The target is phosphoribosyl-ATP pyrophosphatase from a Rhodospirillaceae bacterium.

Target sequence: MKHRLDELFDTIREKKSANPKISYTAKLLKSGTGTIAQKVGEEAVETIIEAVSGRQKQLVNESVDLLYHLMVLWVDSDIKLQNIWDEIDRRASKSGIEEKANRGEKKL

Starting nanobody, numbered sequentially along the chain: QVQLQESGGGLVQPGGSLRLSCAASGSGLKKYTFGWYRQPPGKQREWVATIDSDGDTDYADSVKGRFAISRDNAKNTVYLQMNDLKPEDTAVYYCNAERMLYNSWGQGTQVTVSS

Computed backbone of the complex, before any changes:
Amino acid sequence: MKHRLDELFDTIREKKSANPKISYTAKLLKSGTGTIAQKVGEEAVETIIEAVSGRQKQLVNESVDLLYHLMVLWVDSDIKLQNIWDEIDRRASKSGIEEKANRGEKKL
Amino acid sequence: QVQLQESGGGLVQPGGSLRLSCAASGSGLKKYTFGWYRQPPGKQREWVATIDSDGDTDYADSVKGRFAISRDNAKNTVYLQMNDLKPEDTAVYYCNAERMLYNSWGQGTQVTVSS
Repeated sequence: MKHRLDELFDTIREKKSANPKISYTAKLLKSGTGTIAQKVGEEAVETIIEAVSGRQKQLVNESVDLLYHLMVLWVDSDIKLQNIWDEIDRRASKSGIEEKANRGEKKL
Repeated sequence: QVQLQESGGGLVQPGGSLRLSCAASGSGLKKYTFGWYRQPPGKQREWVATIDSDGDTDYADSVKGRFAISRDNAKNTVYLQMNDLKPEDTAVYYCNAERMLYNSWGQGTQVTVSS
């Protein structure tokens, strides 16, 4: 069984060939990178607003919207979901990098 | 989840006009894309019109210039104004609400164009 995030990404990718007059995602994918990036920014602001307001349920909702639009941006840019996992794995597995002082730390 | 209820269908003469309403309930309605679809007798359901959360509209070629979709976010209602009706517009009309992963349908309202 696929992870829900993999299913979401595949669903968005399938929308590249869907009818933009019917499908929000198809219309967004056809609208160009600038429009897609603007939507990512809008959802990020909404996510921040709910976080600082303490509205946990609404924060979850806006987080899903943000994640969805970020995945649309990846599909638009021909980024595979595996590229994202590989970068996360590179950072997570760099215990051999050991916190070098001159590289600036990326704390988790 | 969104719940949808259509109304405003009926019998009308060719060349006449009719306005359909779709009452929506649920949360986050402003972010939904709404659409009208129709199912003519003995045929598959076909797309008619769409209005997105920004208010942008699109129409099937067969209804362009005759039909107008609109939304009133204060009333949570979507409308389909149908002008210059033709017998081929006879169908059950369905309201649809779509948002990313959600896809909801109303029960339909009958429109019959007959002399």

All structures and binding effects here are computed, with none measured by experiment.

What happens on changing the binder's aspartate 58 to isoleucine and glutamate 98 to tyrosine? Asp58 in CDR2 rests against target Lys21, while Glu98 in CDR3 grazes target Tyr24. The design ranks far below the starting nanobody, which remains the incumbent, the best so far. No reliable binding pose emerges, so contacts cannot explain the drop.

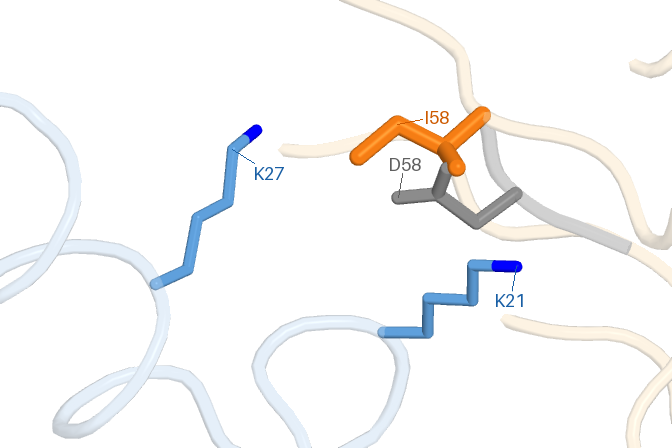
Binder aspartate 58 to isoleucine near target Lys21 and Lys27, with the old side chain gray, the new one orange and target residues blue. Dashes in these pictures mark polar contacts in a single prediction; only those that persist from model to model count as bonds in the text.

How about aspartate 52 to glutamate with arginine 99 to tyrosine? Asp52 in CDR2 forms a salt bridge with target Lys27, and Arg99 in CDR3 forms one with target Asp65. The modelled interaction gets much weaker, and the incumbent stays. The pose is uncertain; tyrosine gives up a positive charge, but either mutation could be responsible.

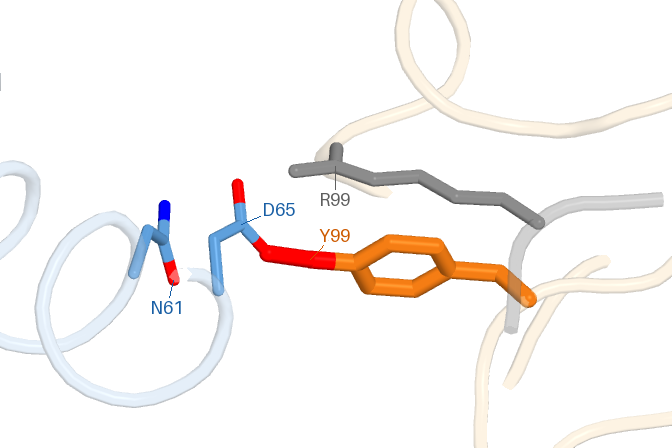
Binder arginine 99 to tyrosine near target Asn61 and Asp65.

What follows from aspartate 54 to glutamate and arginine 99 to phenylalanine? Asp54 in CDR2 pairs with target Lys39, and Arg99 with target Asp65. The ranking is about level, and neither mutation is kept. Glu54 preserves its salt bridge, Phe99 lies against target Tyr24, Asp65 and His69, and binder Glu98 gains a hydrogen bond to Tyr24's backbone. These contacts may offset the lost charge pair.

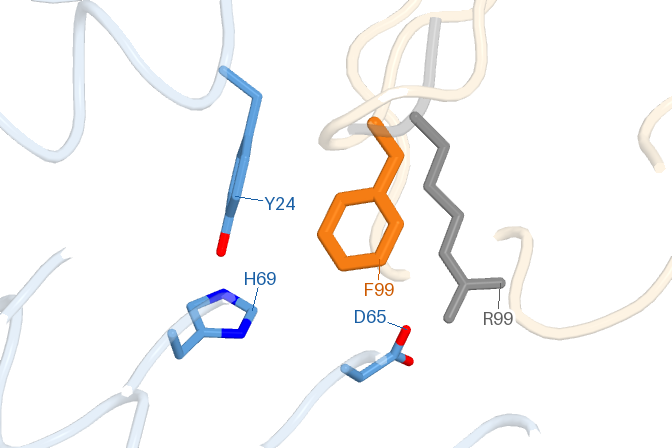
Binder arginine 99 to phenylalanine beside target Tyr24, Asp65 and His69.

What do glutamate 98 to tyrosine and methionine 100 to tryptophan do? In CDR3, Glu98 brushes target Tyr24, and Met100 sits against target Asp65 and Tyr68. This design ranks lower and is dropped. Two bulky rings might crowd the loop, though without a dependable pose that is a guess.

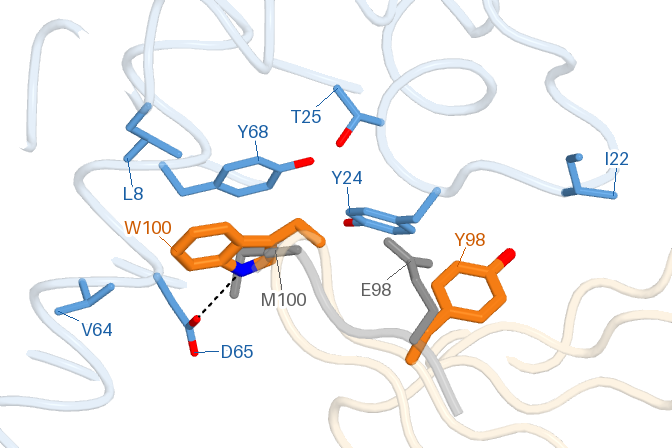
Binder glutamate 98 to tyrosine and methionine 100 to tryptophan near target Tyr24, Asp65 and Tyr68.

How does the binder respond to aspartate 54 to leucine and arginine 99 to asparagine? The old residues make salt bridges with target Lys39 and Asp65, respectively. The modelled interaction weakens, leaving the incumbent in place. No pose is trustworthy, but removing two charge pairs plausibly contributes.

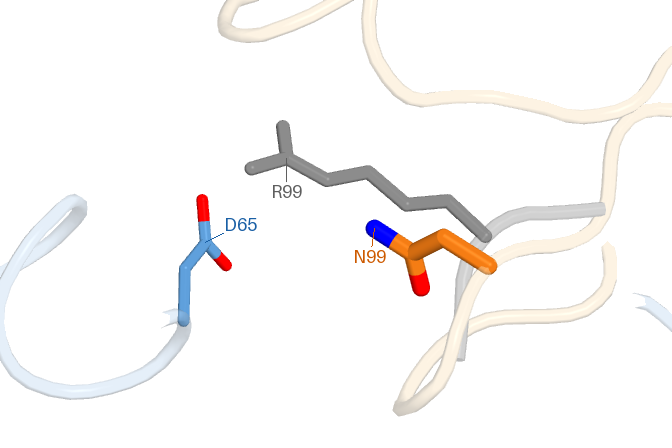
Binder arginine 99 to asparagine near target Asp65.

What about threonine 33 to leucine with arginine 99 to phenylalanine? Thr33 in CDR1 hardly reaches target Tyr24, and Arg99 pairs with target Asp65. The modelled interaction gets stronger, making this the incumbent. Leu33 covers target Ile22, Ser23 and Tyr24, while Phe99 meets target Tyr24, Asp65 and His69. Binder Glu98 gains a hydrogen bond to Tyr24's backbone, although binder Asp56 loses its salt bridge with target Lys27. Two hydrophobic side chains around Tyr24 probably help, though neither is tested alone.

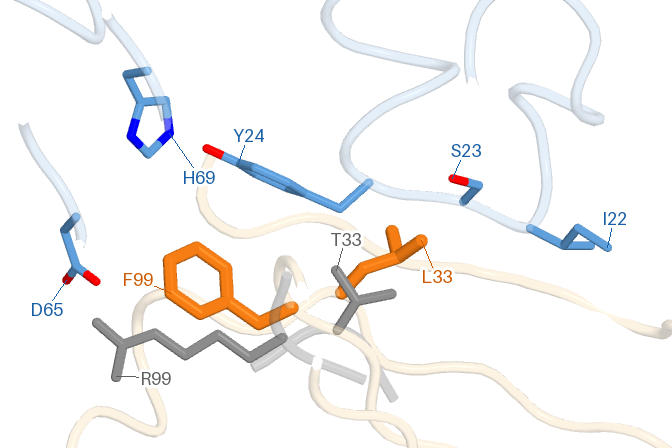
Binder threonine 33 to leucine and arginine 99 to phenylalanine beside target Ile22, Ser23, Tyr24, Asp65 and His69.

What comes of leucine 33 to glutamate and threonine 50 to aspartate? Leu33 covers target residues 22 to 24, and Thr50 in CDR2 hydrogen-bonds to the backbone of target Lys21. The design ranks much lower and is discarded. Its pose is unresolved, but burying two acids against this loop would likely be costly.

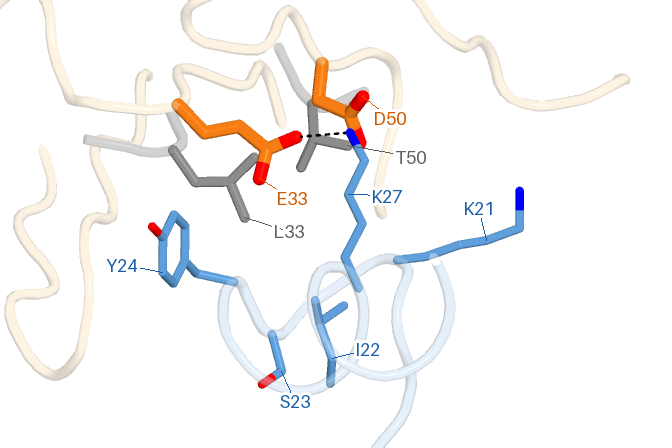
Binder leucine 33 to glutamate and threonine 50 to aspartate near target residues 21 to 24 and Lys27.

How do methionine 100 to phenylalanine and leucine 101 to tyrosine fare? Met100 contacts target Asp65 and Tyr68, and its CDR3 neighbor Leu101 contacts target Leu8. The modelled interaction is essentially unchanged, so the incumbent holds. Phe100 touches target Leu8, Val64 and Tyr68, and Tyr101 stays on Leu8. This helical surface seems to accept the rings without rewarding them.

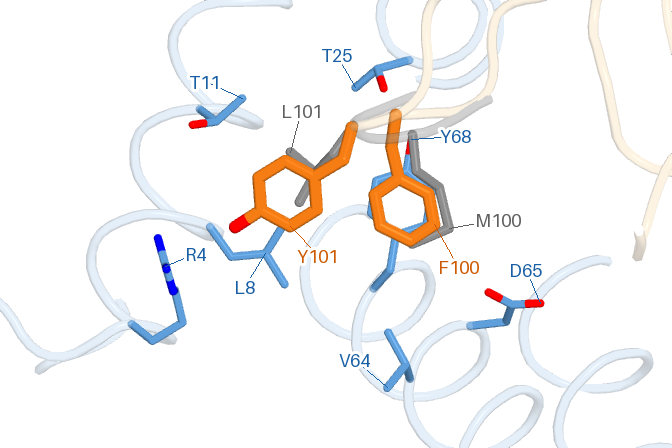
Binder methionine 100 to phenylalanine and leucine 101 to tyrosine near target Leu8, Val64, Asp65 and Tyr68.

What is the effect of aspartate 52 to glutamate and glutamate 98 to asparagine? Asp52 pairs with target Lys27, while Glu98 leans on target Tyr24 and hydrogen-bonds to its backbone. The design ranks lower, and the incumbent stands. Both replacements keep those contacts, but binder Asp54 loses its salt bridge with target Lys39. That loss may outweigh added contacts from binder Met100 and Leu101.

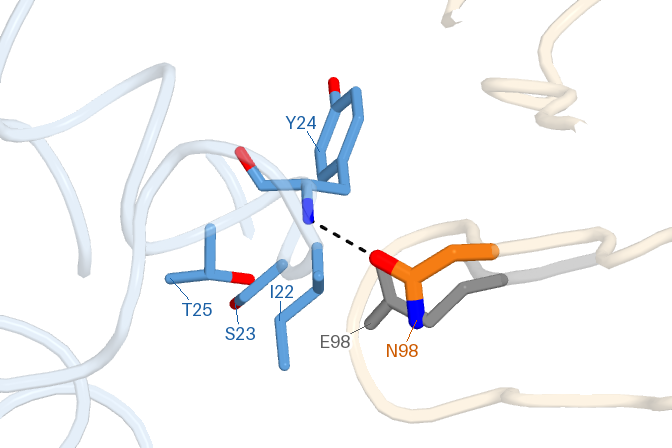
Binder glutamate 98 to asparagine beside target residues 22 to 25.

Where do tyrosine 32 to phenylalanine and methionine 100 to alanine lead? Tyr32 in CDR1 has no lasting target contact, whereas Met100 touches target Asp65 and Tyr68. This design ranks higher and becomes the incumbent. Phe32 makes no stable contact either, Ala100 retains only Tyr68, and binder Leu33 loses target Ile22. The contacts do not explain the gain, though a long side chain at 100 appears unnecessary.

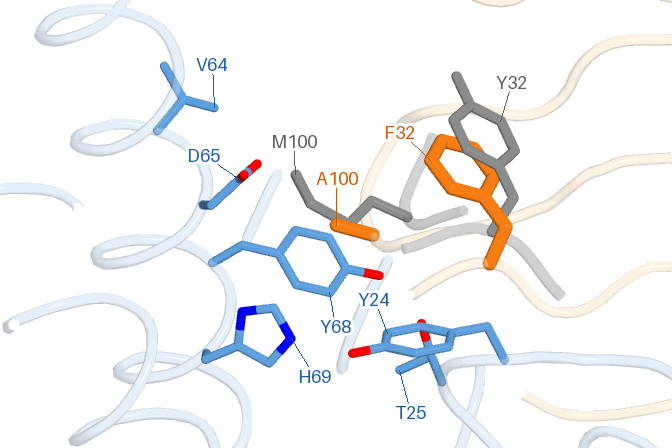
Binder tyrosine 32 to phenylalanine and methionine 100 to alanine, with target Tyr24, Asp65 and Tyr68 among the residues drawn.

What if the mutations are lysine 31 to asparagine and aspartate 58 to tyrosine? Lys31 in CDR1 forms salt bridges with target Glu43, Glu46, Glu62 and Asp65, while Asp58 rests on target Lys21. The modelled interaction gets weaker, so neither is kept. Tyr58 still meets Lys21, but Asn31 only skims target Tyr24 and Lys39. Leaving the acidic cluster without its positive partner is the likely cost.

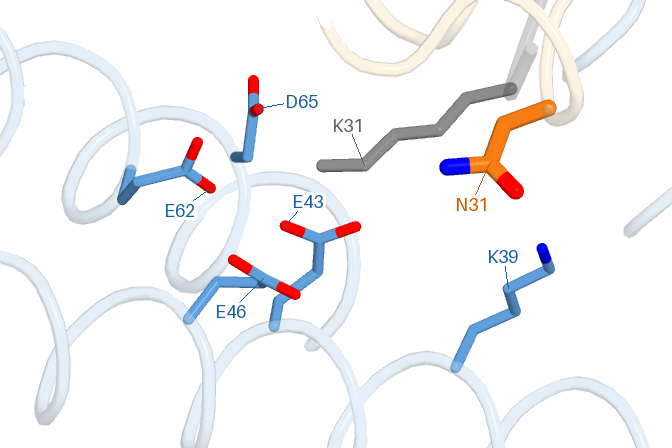
Binder lysine 31 to asparagine near target Lys39, Glu43, Glu46, Glu62 and Asp65.

How does glutamate 98 to aspartate work with tyrosine 102 to leucine? Glu98 touches target Ser23 and Tyr24, hydrogen-bonding to the latter's backbone; Tyr102 in CDR3 has no persistent contact. The modelled interaction strengthens, and both mutations join the incumbent. Asp98 keeps the hydrogen bond, Leu102 has no regular partner, and binder Leu33 and framework Tyr37 gain contact with target Ile22. The shorter acid may let that loop settle closer, but the credit cannot be divided.

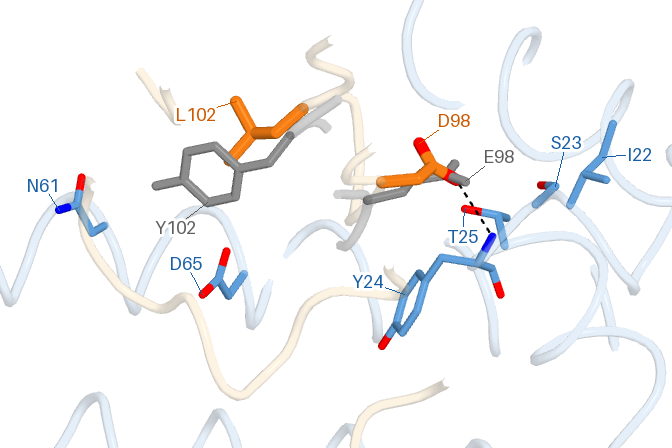
Binder glutamate 98 to aspartate and tyrosine 102 to leucine, with target residues 22 to 25, Asn61 and Asp65.

What results from serine 27 to aspartate and leucine 33 to valine? In CDR1, Ser27 holds no consistent contact, while Leu33 spans target Ile22, Ser23 and Tyr24. The design ranks far lower and is set aside. Asp27 just grazes target Asn61, and Val33 reaches only Tyr24. Valine is probably too short to cover the loop, though the added charge may also matter.

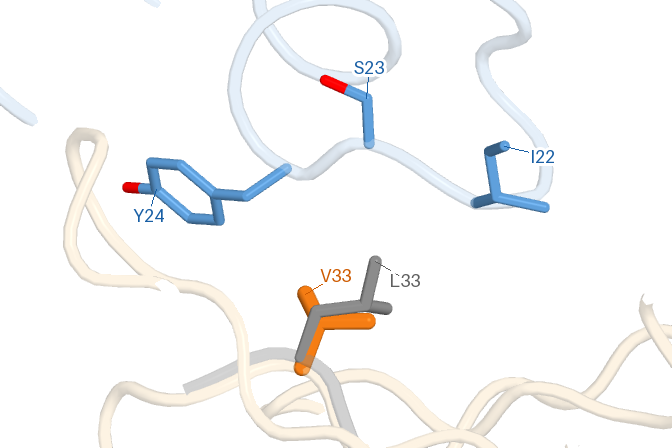
Binder leucine 33 to valine beside target Ile22, Ser23 and Tyr24.

And lysine 31 to alanine with phenylalanine 99 to asparagine? Lys31 engages the target's acidic cluster, and Phe99 lies against target Tyr24, Asp65 and His69. The modelled interaction is weaker than the incumbent's, and the design is dropped. Neither new residue maintains a contact. Binder Lys30 takes up salt bridges with target Glu43 and Glu62, apparently too little to compensate.

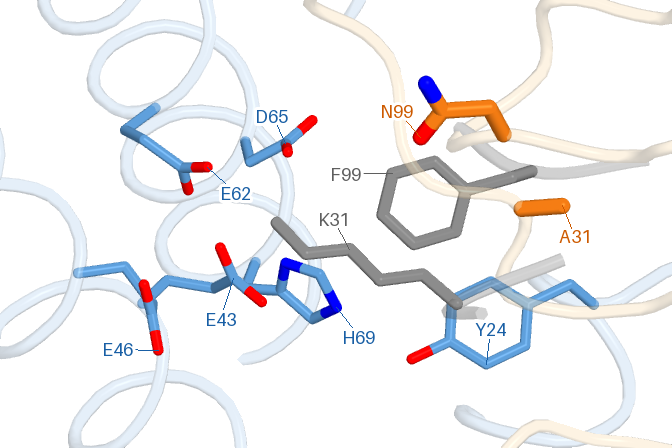
Binder lysine 31 to alanine and phenylalanine 99 to asparagine near target Tyr24, His69 and the acidic cluster.

What happens with aspartate 98 to arginine and phenylalanine 99 to leucine? Asp98 hydrogen-bonds to the backbone of target Tyr24, and Phe99 touches target Tyr24, Asp65 and His69. The design ranks far below the incumbent, which stays. Arg98 bonds to target Ile22's backbone instead, and Leu99 keeps only Tyr24. Binder Leu33 and Tyr37 both lose Ile22, suggesting a disturbed fit along the loop.

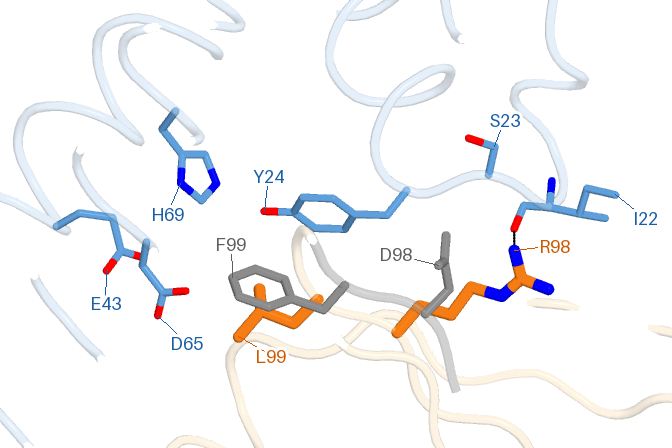
Binder aspartate 98 to arginine and phenylalanine 99 to leucine near target Ile22, Tyr24, Asp65 and His69.

How do lysine 31 to arginine and aspartate 58 to serine compare? Lys31 pairs with the target's acidic cluster, and Asp58 contacts target Lys21. The modelled interaction weakens, and the incumbent remains. Ser58 stays on Lys21, but Arg31 misses target Glu46. Binder Tyr37 loses target Ile22, and binder Leu101 trades target Leu8 for Thr11. Arginine's broader tip may fit the cluster less well, although the serine could share responsibility.

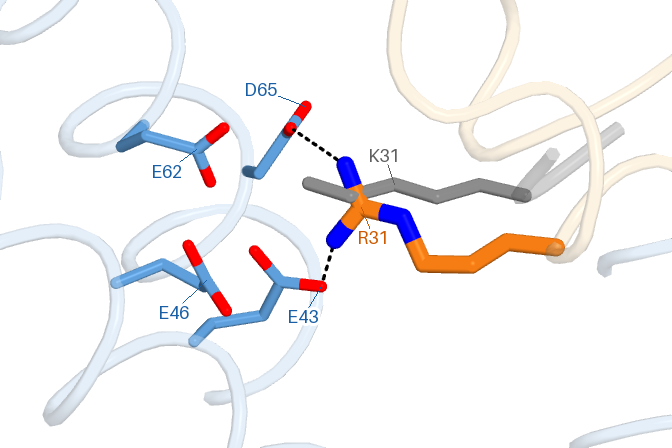
Binder lysine 31 to arginine among target Glu43, Glu46, Glu62 and Asp65.

The best design overall carries Phe32, Leu33, Asp98, Phe99, Ala100 and Leu102. It ranks far higher than the starting nanobody, with a confidently predicted interface.

Its sequence: QVQLQESGGGLVQPGGSLRLSCAASGSGLKKFLFGWYRQPPGKQREWVATIDSDGDTDYADSVKGRFAISRDNAKNTVYLQMNDLKPEDTAVYYCNADFALLNSWGQGTQVTVSS

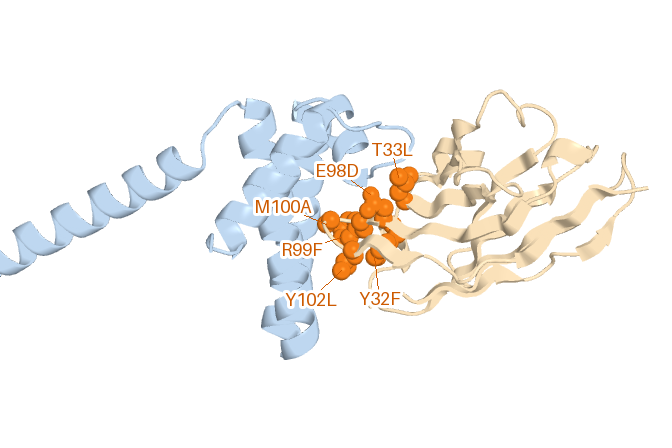
The whole final complex, with the target pale blue, the binder pale orange and side chains that differ from the start as orange spheres.

What does this target want from a binder? The predictions favor lysine at binder position 31, facing target Glu43, Glu46, Glu62 and Asp65, and phenylalanine at 99, against target Tyr24, Asp65 and His69. Along target residues 21 to 24, they favor hydrophobic cover from binder Leu33, Tyr37 and Trp47, with backbone hydrogen bonds from Thr50 and a short acid at 98. Binder Asp52 complements target Lys27, and Asp58 rests on target Lys21. Alanine suffices at 100, with binder Leu101 covering target Leu8 and Tyr68.

The predictions argue against replacing Lys31, shortening or charging position 33, putting tyrosine or arginine at 98, and swapping Phe99 for a smaller residue. Because every mutation comes with a partner, these preferences remain inferences.